Substitutions in a minibinder against a thioester reductase domain

The target, a thioester reductase (TE) domain-containing protein from Actinomycetes: MTDHILTGATGFVGSHLLADLLSDDPTGAVYALARGDSRHPAAERVHTALRVAAHDLSAGGHPTVVESELTEPLCGVTPGSLPRGDGPLVFWHLAASLQWRRGQREQVFRTNVDGTRHALELAASVGADLFVYMSTAYTCGSVHGDIVEELHRPPAFSNVYEESKCAAEHLVAGFEGPRTLILRPSVIVGSSHTYSPSGSYTGLYGYLSELRKFREMLGDSEESVRYPADRSTRISFIPVDHVVEDSRAIVADELAAPRQSIHHVSGRSESAVGEITDYMLKLLGLQDRLFIIDEEFDDPSTFERFFAKRIDFFSDYLRREKRFVRSRGPERSVSLHELMKFIDAEDRALSAEARPARRAAADPGHLSPVQGAAV

The starting binder, 70 residues long: MDKFEQLFKPFENVFKYFIKQYDDIVNSDDDDDIEDDLEDLEPDFEWFLEFVVDEYNDIVEEEEEEKKRQ

Folding the sequences together gives this model.
Amino acid sequence: MTDHILTGATGFVGSHLLADLLSDDPTGAVYALARGDSRHPAAERVHTALRVAAHDLSAGGHPTVVESELTEPLCGVTPGSLPRGDGPLVFWHLAASLQWRRGQREQVFRTNVDGTRHALELAASVGADLFVYMSTAYTCGSVHGDIVEELHRPPAFSNVYEESKCAAEHLVAGFEGPRTLILRPSVIVGSSHTYSPSGSYTGLYGYLSELRKFREMLGDSEESVRYPADRSTRISFIPVDHVVEDSRAIVADELAAPRQSIHHVSGRSESAVGEITDYMLKLLGLQDRLFIIDEEFDDPSTFERFFAKRIDFFSDYLRREKRFVRSRGPERSVSLHELMKFIDAEDRALSAEARPARRAAADPGHLSPVQGAAV
Amino acid sequence: MDKFEQLFKPFENVFKYFIKQYDDIVNSDDDDDIEDDLEDLEPDFEWFLEFVVDEYNDIVEEEEEEKKRQ
């Protein structure tokens, strides 16, 4: 009987993990650490996230929701409020800020690095047998080609988010306390069963969102916009339900027999940037106005500079192929055809929203660090 | 012809985009979401303003270097 403690239970991966843990009832206790906001208690927010992730909550159990604040010592949690049974205790740390713009560095590091320290200390104080850090495969930063399951010290990062996750990995790996495990998903898409993004707004969906915004920003302008990329670059995608399945299998194996502290939770790098982007542009009616090309060019226009700066977060993904070496687990892949289904589903959802921007509500600014995509 | 017009004219539609987003938020049927939704919009708008300022400063620096060569 395994007990579980989760940070980030209202986030994209966290809500799917929480739902999956609850469906395995009656094993052990499940504690969801979450922050309330001015309008909604933490318990209500966890319930809402579960409904989005699981579709049918009546089939599963209910977590014990505990108010928390990552920026406080011990995440603001009294250790005695998390009683455990006689079996293993797994502490899943998934909460993170996904903010990446340069003006947010201090806030991002406070959440992603200091918050991880607070989570590690809480895990130690409650006697966790395993501390699981949900990282990202992109802690390799500017390094490309074959990426191995080791701690990285790249010369550069694409953004503050990657940098903060890499720093947090080093903190986790060096922490004296519970045994630690680092899981590194690649680009996460929605459910392999429904293709629903289920509240995600980063990765593939963030790229689509930027293209949709840029379409409106172009408006009635007749300008053509070019962007140089490596169209043959392939990207690793993995459905969220496979991330959860593989993460739980890794944890079970590592509890039974310790072998390896860092694991990629990734799919094969199958789909090329050019094909993905061409599909999105056609879907948005931009195929004759925005061009992703292999060639560099001189004297970019104002809109070309603006677009390039606006999607700079994605530039490494669009130019530098990374193949995440995965030593354990099933082969995972997402074909271009499957990606089209994920893209279609998100575009339909955004076009059909009858009520406020579900996407804005899932944004980190509206939600605490334990909600939104990976936060 | 006018360097400032050439700089700002392309951004007219971008400003319209942000005005529309702001109007949509403040006129939402759910008044309880307004502050949170504005907090989501604000970093994007601040980034846009920084971009415009950087473009303007490049124009000013180029003009000052041109004067030195003359």
């Amino acid at each position: 009987m395994t007990d579980h403690i989760l940070t980030g239970a209202t986030g994209f991966v966290g809500s799917h993990l929480l739902a999956d843990l609850l469906s395995d009832d009656p094993t052990g206790a499940v504690y969801a650490l979450a922050r309330g906001d001015s309008r909604h208690p933490a318990a209500e927010r966890v319930h809402t996230a579960l409904r989005v992730a699981a579709h049918d909550l009546s089939a599963g159990g209910h977590p014990t929701v505990v108010e928390s604040e990552l920026t406080e010592p011990l995440c603001g949690v009294t250790p005695g409020s998390l009683p455990r049974g006689d079996g293993p205790l797994v502490f899943w740390h998934l909460a993170a800020s996904l903010q990446w713009r340069r003006g947010q560095r201090e806030q991002v590091f406070r959440t992603n690095v200091d918050g991880t320290r607070h989570a590690l200390e809480l895990a130690a104080s409650v006697g966790a047998d395993l501390f699981v850090y949900m990282s990202t495969a992109y802690t390799c930063g500017s390094v490309h080609g074959d990426i191995v399951e080791e701690l990285h010290r790249p010369p550069a990062f694409s953004n503050v988010y990657e940098e903060s996750k890499c720093a947090a990995e080093h903190l986790v790996a060096g922490f004296e306390g519970p045994r630690t495990l680092i899981l590194r998903p690649s680009v996460i898409v929605g459910s392999s069963h429904t293709y629903s993004p289920s509240g995600s707004y980063t990765g593939l969906y963030g790229y689509l969102s930027e293209l949709r915004k840029f379409r409106e920003m172009l408006g009635d302008s007749e300008e053509s916009v070019r962007y140089p990329a490596d169209r043959s670059t392939r990207i690793s995608f993995i459905p969220v339900d496979h991330v959860v399945e593989d993460s739980r299998a890794i944890v079970a194996d590592e509890l039974a027999a310790p072998r390896q502290s860092i694991h990629h939770v990734s799919g094969r790098s199958e789909s090329a940037v050019g094909e993905i982007t061409d599909y999105m542009l056609k879907l948005l009616g931009l195929q004759d106005r925005l061009f992703i090309i292999d060639e560099e060019f001189d004297d970019p226009s104002t809109f070309e500079r603006f677009f390039a700066k606006r999607i700079d977060f994605f530039s490494d993904y669009l130019r530098r192929e990374k193949r995440f070496v995965r030593s354990r687990g099933p082969e995972r892949s997402v074909s271009l055809h499957e990606l089209m289904k994920f893209i279609d589903a998100e575009d339909r959802a955004l076009s059909a929203e009858a009520r406020p921007a579900r996407r804005a509500a899932a944004d980190p600014g509206h939600l605490s660090p334990v909600q939104g995509a990976a936060v | 012809m006018d360097k400032f017009e050439q700089l700002f004219k392309p951004f007219e539609n971008v400003f319209k985009y942000f005005i529309k987003q702001y109007d949509d938020i403040v006129n939402s049927d759910d008044d309880d979401d307004i502050e949170d939704d504005l907090e989501d919009l604000e970093p994007d708008f601040e980034w846009f303003l920084e971009f415009v300022v950087d473009e303007y400063n490049d124009i000013v620096e180029e003009e000052e270097e041109e004067k030195k060569r003359q």

The site combines a nonpolar patch, target M217, L218, F303 and F306, with a largely basic rim that includes K213, R305, K309 and R310. Target loops add R39, R355 and R358. The binder presents two helices, with V14 and Y17 on the first and W47, F48 and F51 on the second. All structures here are models, and every binding outcome is a prediction drawn from them. The starting binder is our first running best.

Q: Is the D37->E/D40->E mutant worth pursuing for binding?

A: Not for binding, which is predicted to be about the same. Neither helix 2 aspartate has a steady target contact. The longer E37 reaches target R355 and R358, forming a salt bridge with R355, while E40 grazes R358 and R359. Binder D36 also pairs with R358. Such exposed charge pairs may earn little because water competes for them.

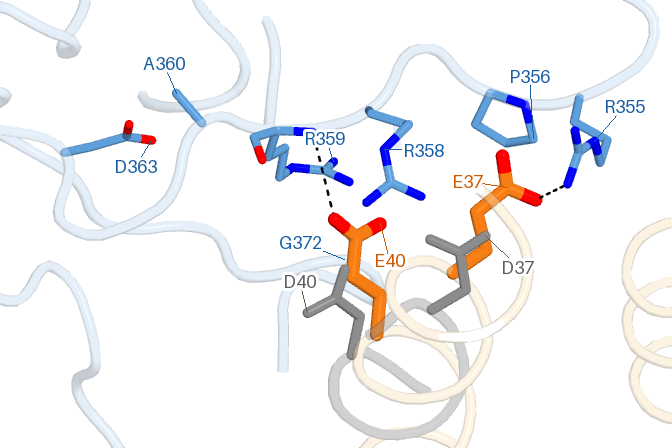
D37->E/D40->E near target R355, R358 and R359, with old side chains gray, new ones orange and target residues blue. These views use one predicted model apiece and draw its polar contacts as dashes; a bond that most other predictions lack is treated as absent in the text.

Q: Does D30->S hurt or help binding?

A: Neither, by the prediction. This binder loop position makes no lasting contact with the target as aspartate or as serine.

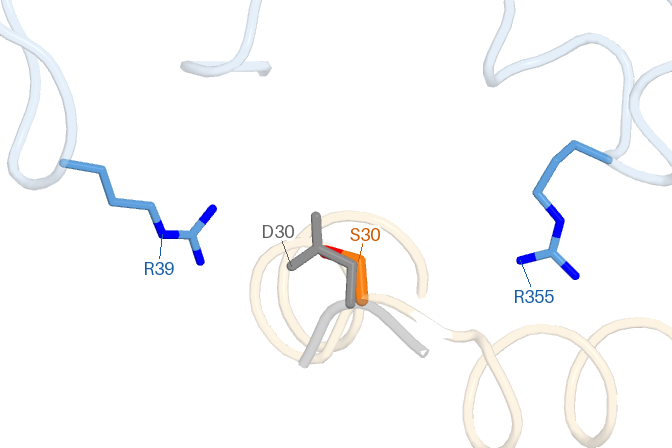
D30->S with target R39 and R355.

Q: If we make D32->E, do we lose affinity?

A: No, predicted affinity is kept. In the binder's loop, D32 makes a backbone hydrogen bond to target R39, whereas E32 lies against that arginine. The charge is conserved, and the exchange seems to matter little.

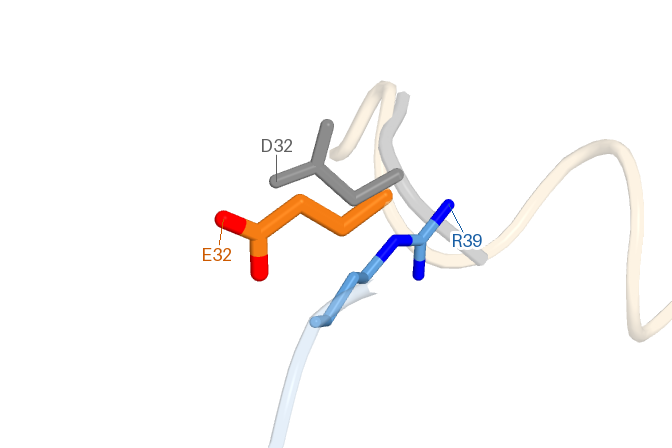
D32->E beside target R39.

Q: Is D32->E/W47->G positive, negative or null for affinity?

A: Null, most likely, in the model. Binder E32 keeps the backbone bond to target R39 and adds packing and a salt bridge, while binder D36 loses its bridge there. On helix 2, W47 rests against target R101, F306, K309 and R310, and glycine gives all of that up. The contacts do not explain why this is tolerated. The starting binder remains the running best.

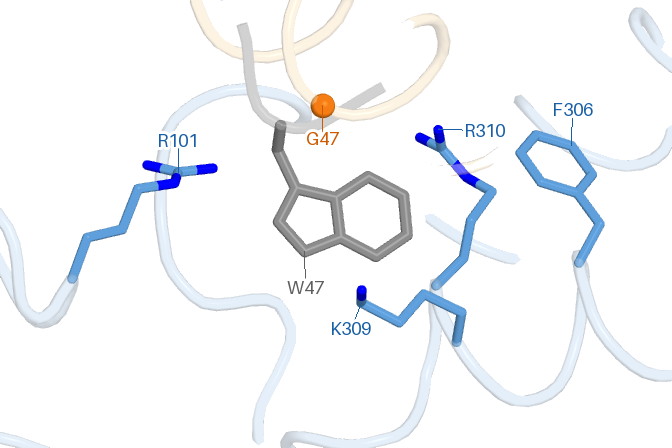
W47->G with target R101, F306, K309 and R310.

Q: Relative to the running best, would N13->S/P43->A be expected to raise or lower binding?

A: Raise it, the prediction says. On helix 1, N13 touches target L218 and hydrogen bonds to its backbone; the shorter S13 bonds to the backbone of M217 instead. On helix 2, P43 only brushes target R101 and Q104, and A43 has no steady contact. The pose shifts, and binder D36 loses its bridge to target R39. Serine may fit closer, or removing proline may steady the helix, but we cannot separate the two. Both substitutions are carried forward.

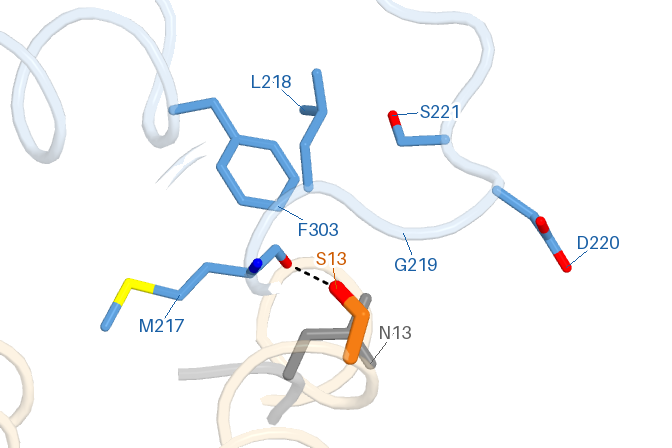
N13->S beside target M217, L218 and G219.

Q: What consequence does P10->A have for binding?

A: Predicted binding becomes stronger. On helix 1, P10 contacts target F303, while A10 nestles against both T302 and F303. As the pose moves, binder Q6 gains a hydrogen bond to the T302 backbone, S13 gains one to the L218 backbone, and F51 reaches T302. Binder F11 loses contact with T302 and F306. Alanine restores the backbone NH that proline lacks, which plausibly lets the helix seat better. The running best now carries P10->A/N13->S/P43->A.

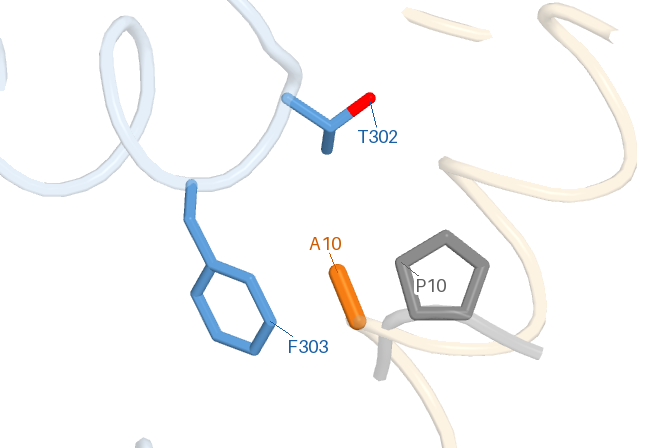
P10->A against target T302 and F303.

Q: Is the E55->D mutant worth pursuing?

A: Not for binding, which is computed to be essentially unchanged. On helix 2, E55 both leans on target R305 and forms a salt bridge with it; the shorter D55 keeps only the bridge. With a shift in pose, binder K3 pairs with target D299 and L7 makes a backbone hydrogen bond to T302. Either acid appears to serve.

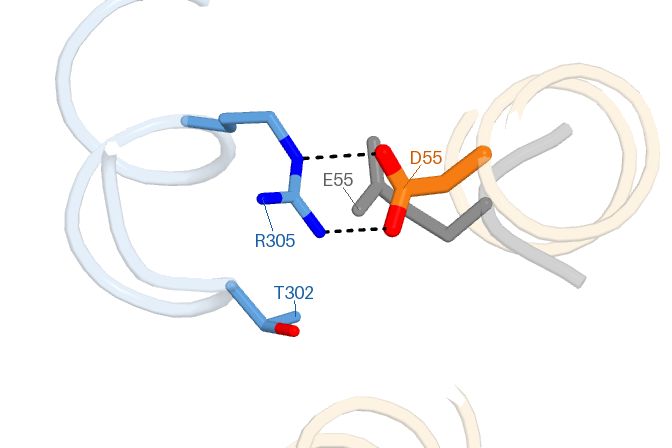
E55->D with target T302 and R305.

Q: Does D37->F/D58->Y hurt or help?

A: Neither, as modelled. On helix 2, D37 scarcely reaches target R358 and D58 has no steady partner. F37 now lies against R355 and R358, and Y58 against R305. Binder K3 also bridges to D299, and W47 meets R101. Aromatic rings can pair well with arginine, but these peripheral contacts bring no evident gain.

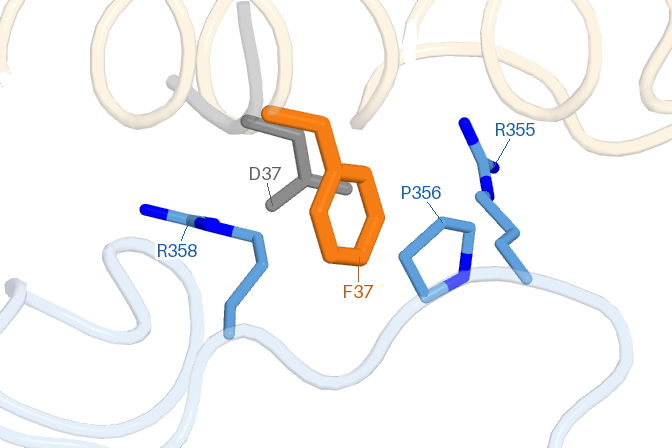
D37->F with target R355, P356 and R358.

Q: If we make F48->S, do we lose affinity?

A: Yes, predicted affinity falls. On helix 2, F48 sits against target F306. Serine still touches it and adds a hydrogen bond to R310, but the pose changes: binder W47 leaves F306 and S13 loses its bond to the L218 backbone. Contacts gained from binder D44 to K213 and W47 to R101 do not compensate. A small polar group probably cannot replace a ring on this nonpolar surface, and F48 stays.

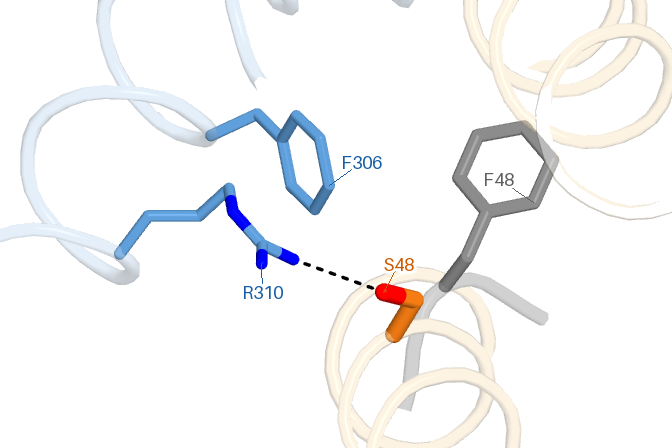
F48->S with target F306 and R310.

Q: How does D37->F alone rate for affinity: positive, negative or null?

A: Null, most likely, by the prediction. Binder position 37 trades a faint contact with target R358 for a faint one with P356. The contacts from binder K3 to D299 and W47 to R101 appear again. The ring seems to have no fixed seat here.

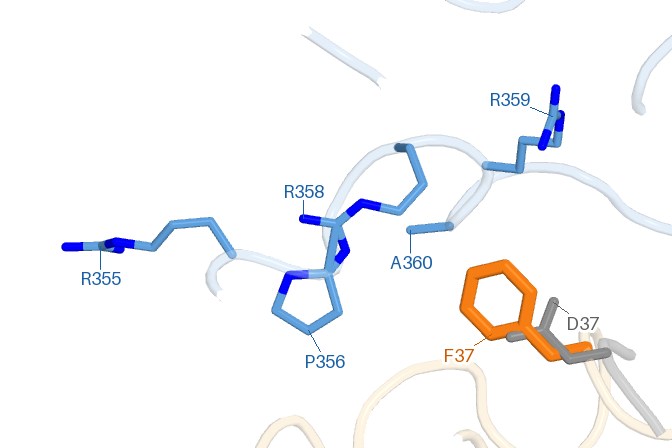
D37->F with target R355, P356, R358 and R359.

Q: Would K3->Q/E39->A raise or lower binding relative to the running best?

A: Neither; it is expected to stay about level. At the start of helix 1, K3 skims target D299, and Q3 skims T302 in a shifted pose. Binder position 39, on helix 2, has no steady contact before or after. Neither charge looks important.

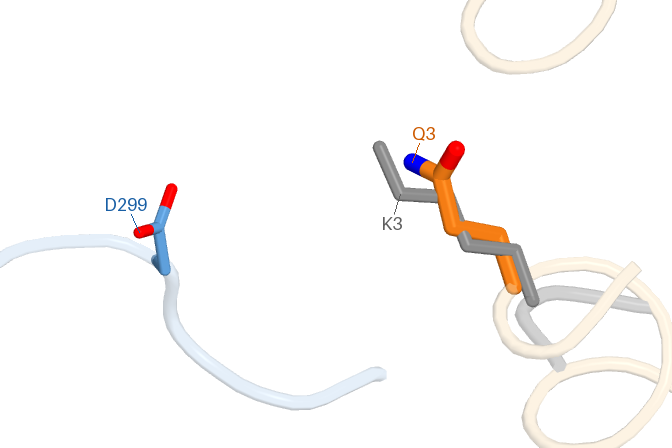
K3->Q with target D299.

Q: What consequence does D32->E have for the present running best?

A: None to speak of in the prediction. Both acids make the backbone hydrogen bond to target R39, a bond that need not depend on the length of the binder's side chain.

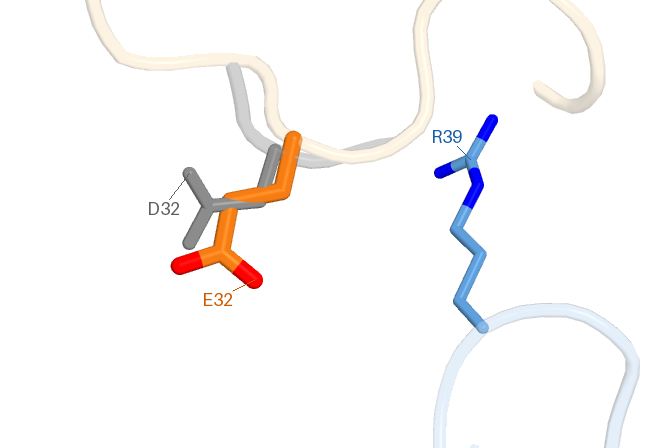
D32->E next to target R39.

Q: Is D24->L/D58->Y worth pursuing for binding?

A: No, predicted binding is much the same. Binder position 24, on helix 1, stays out of steady contact. Y58 again settles on target R305, where D58 had no contact, and binder K3 bridges to D299. For a second time, a mutant with this tyrosine shows no advantage.

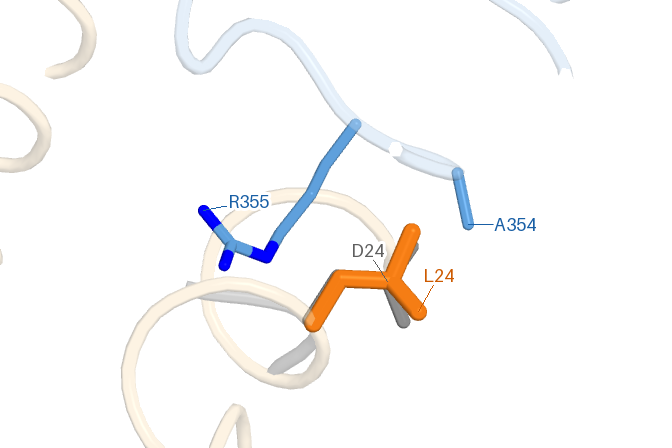
D24->L with target A354 and R355.

Q: Does Y17->I hurt or help binding?

A: It hurts, and the predicted loss is large. On helix 1, Y17 spreads across target K213, E216 and M217. With isoleucine, the binder has no reliable modelled placement, so we cannot read new contacts. A flat ring with a polar tip probably suits this mix of methionine and charged side chains in a way that a shorter, branched group cannot. Y17 stays.

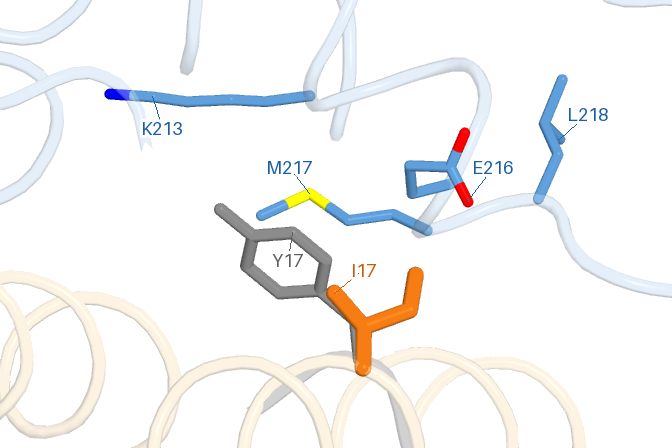
Y17->I laid onto the earlier design's pose, with target K213, E216, M217 and L218.

Q: If we make K3->R/D37->F, do we lose affinity?

A: No, computed affinity holds about steady. The pose shifts, and binder position 3 goes from grazing target D299 to sitting near R305, a like charge. Binder position 37 exchanges its light touch on R358 for packing against R355 and A357. Neither substitution is kept.

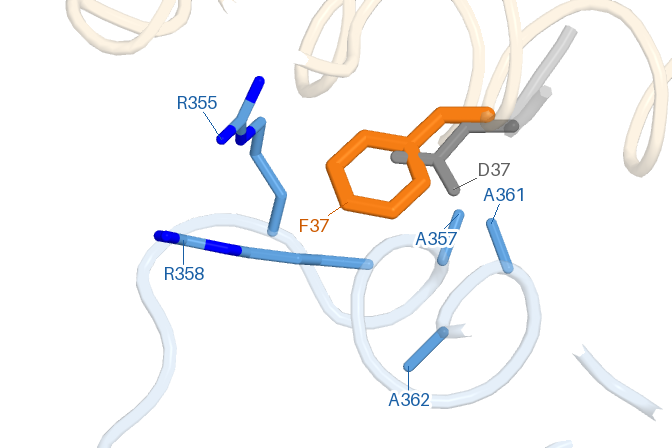
D37->F with target R355, A357 and R358.

The best design overall is P10->A/N13->S/P43->A, predicted to bind far better than the start, with a confidently modelled interface: MDKFEQLFKAFESVFKYFIKQYDDIVNSDDDDDIEDDLEDLEADFEWFLEFVVDEYNDIVEEEEEEKKRQ

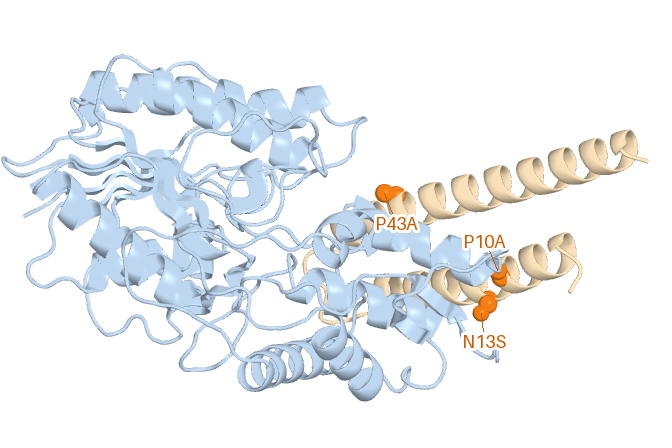
The whole final complex, with the target pale blue, the binder pale orange and the side chains that differ from the start as orange spheres.

So what does this target want? The predictions favor aromatic side chains at binder positions 17 and 48: tyrosine across target K213, E216 and M217, and phenylalanine on F306. Binder V14, W47 and F51 also cover F306, although W47 can be lost alongside D32->E in the starting design, and V14 and F51 are untested.

They also favor alanine over proline at binder position 10, close against target T302 and F303. Serine at 13, bonded to the backbone of target M217 and L218, and alanine at 43 are favored as a pair. Binder acids meet the basic rim, D33 at target R39, D44 at R310 and E55 at R305, though only position 55 is varied, and it accepts either acid.

The changes to avoid, by these predictions, are isoleucine at 17, serine at 48 and a return to proline at 10. Extra salt bridges or rings at the edges, around binder positions 3, 32, 37, 40 and 58, bring little predicted benefit.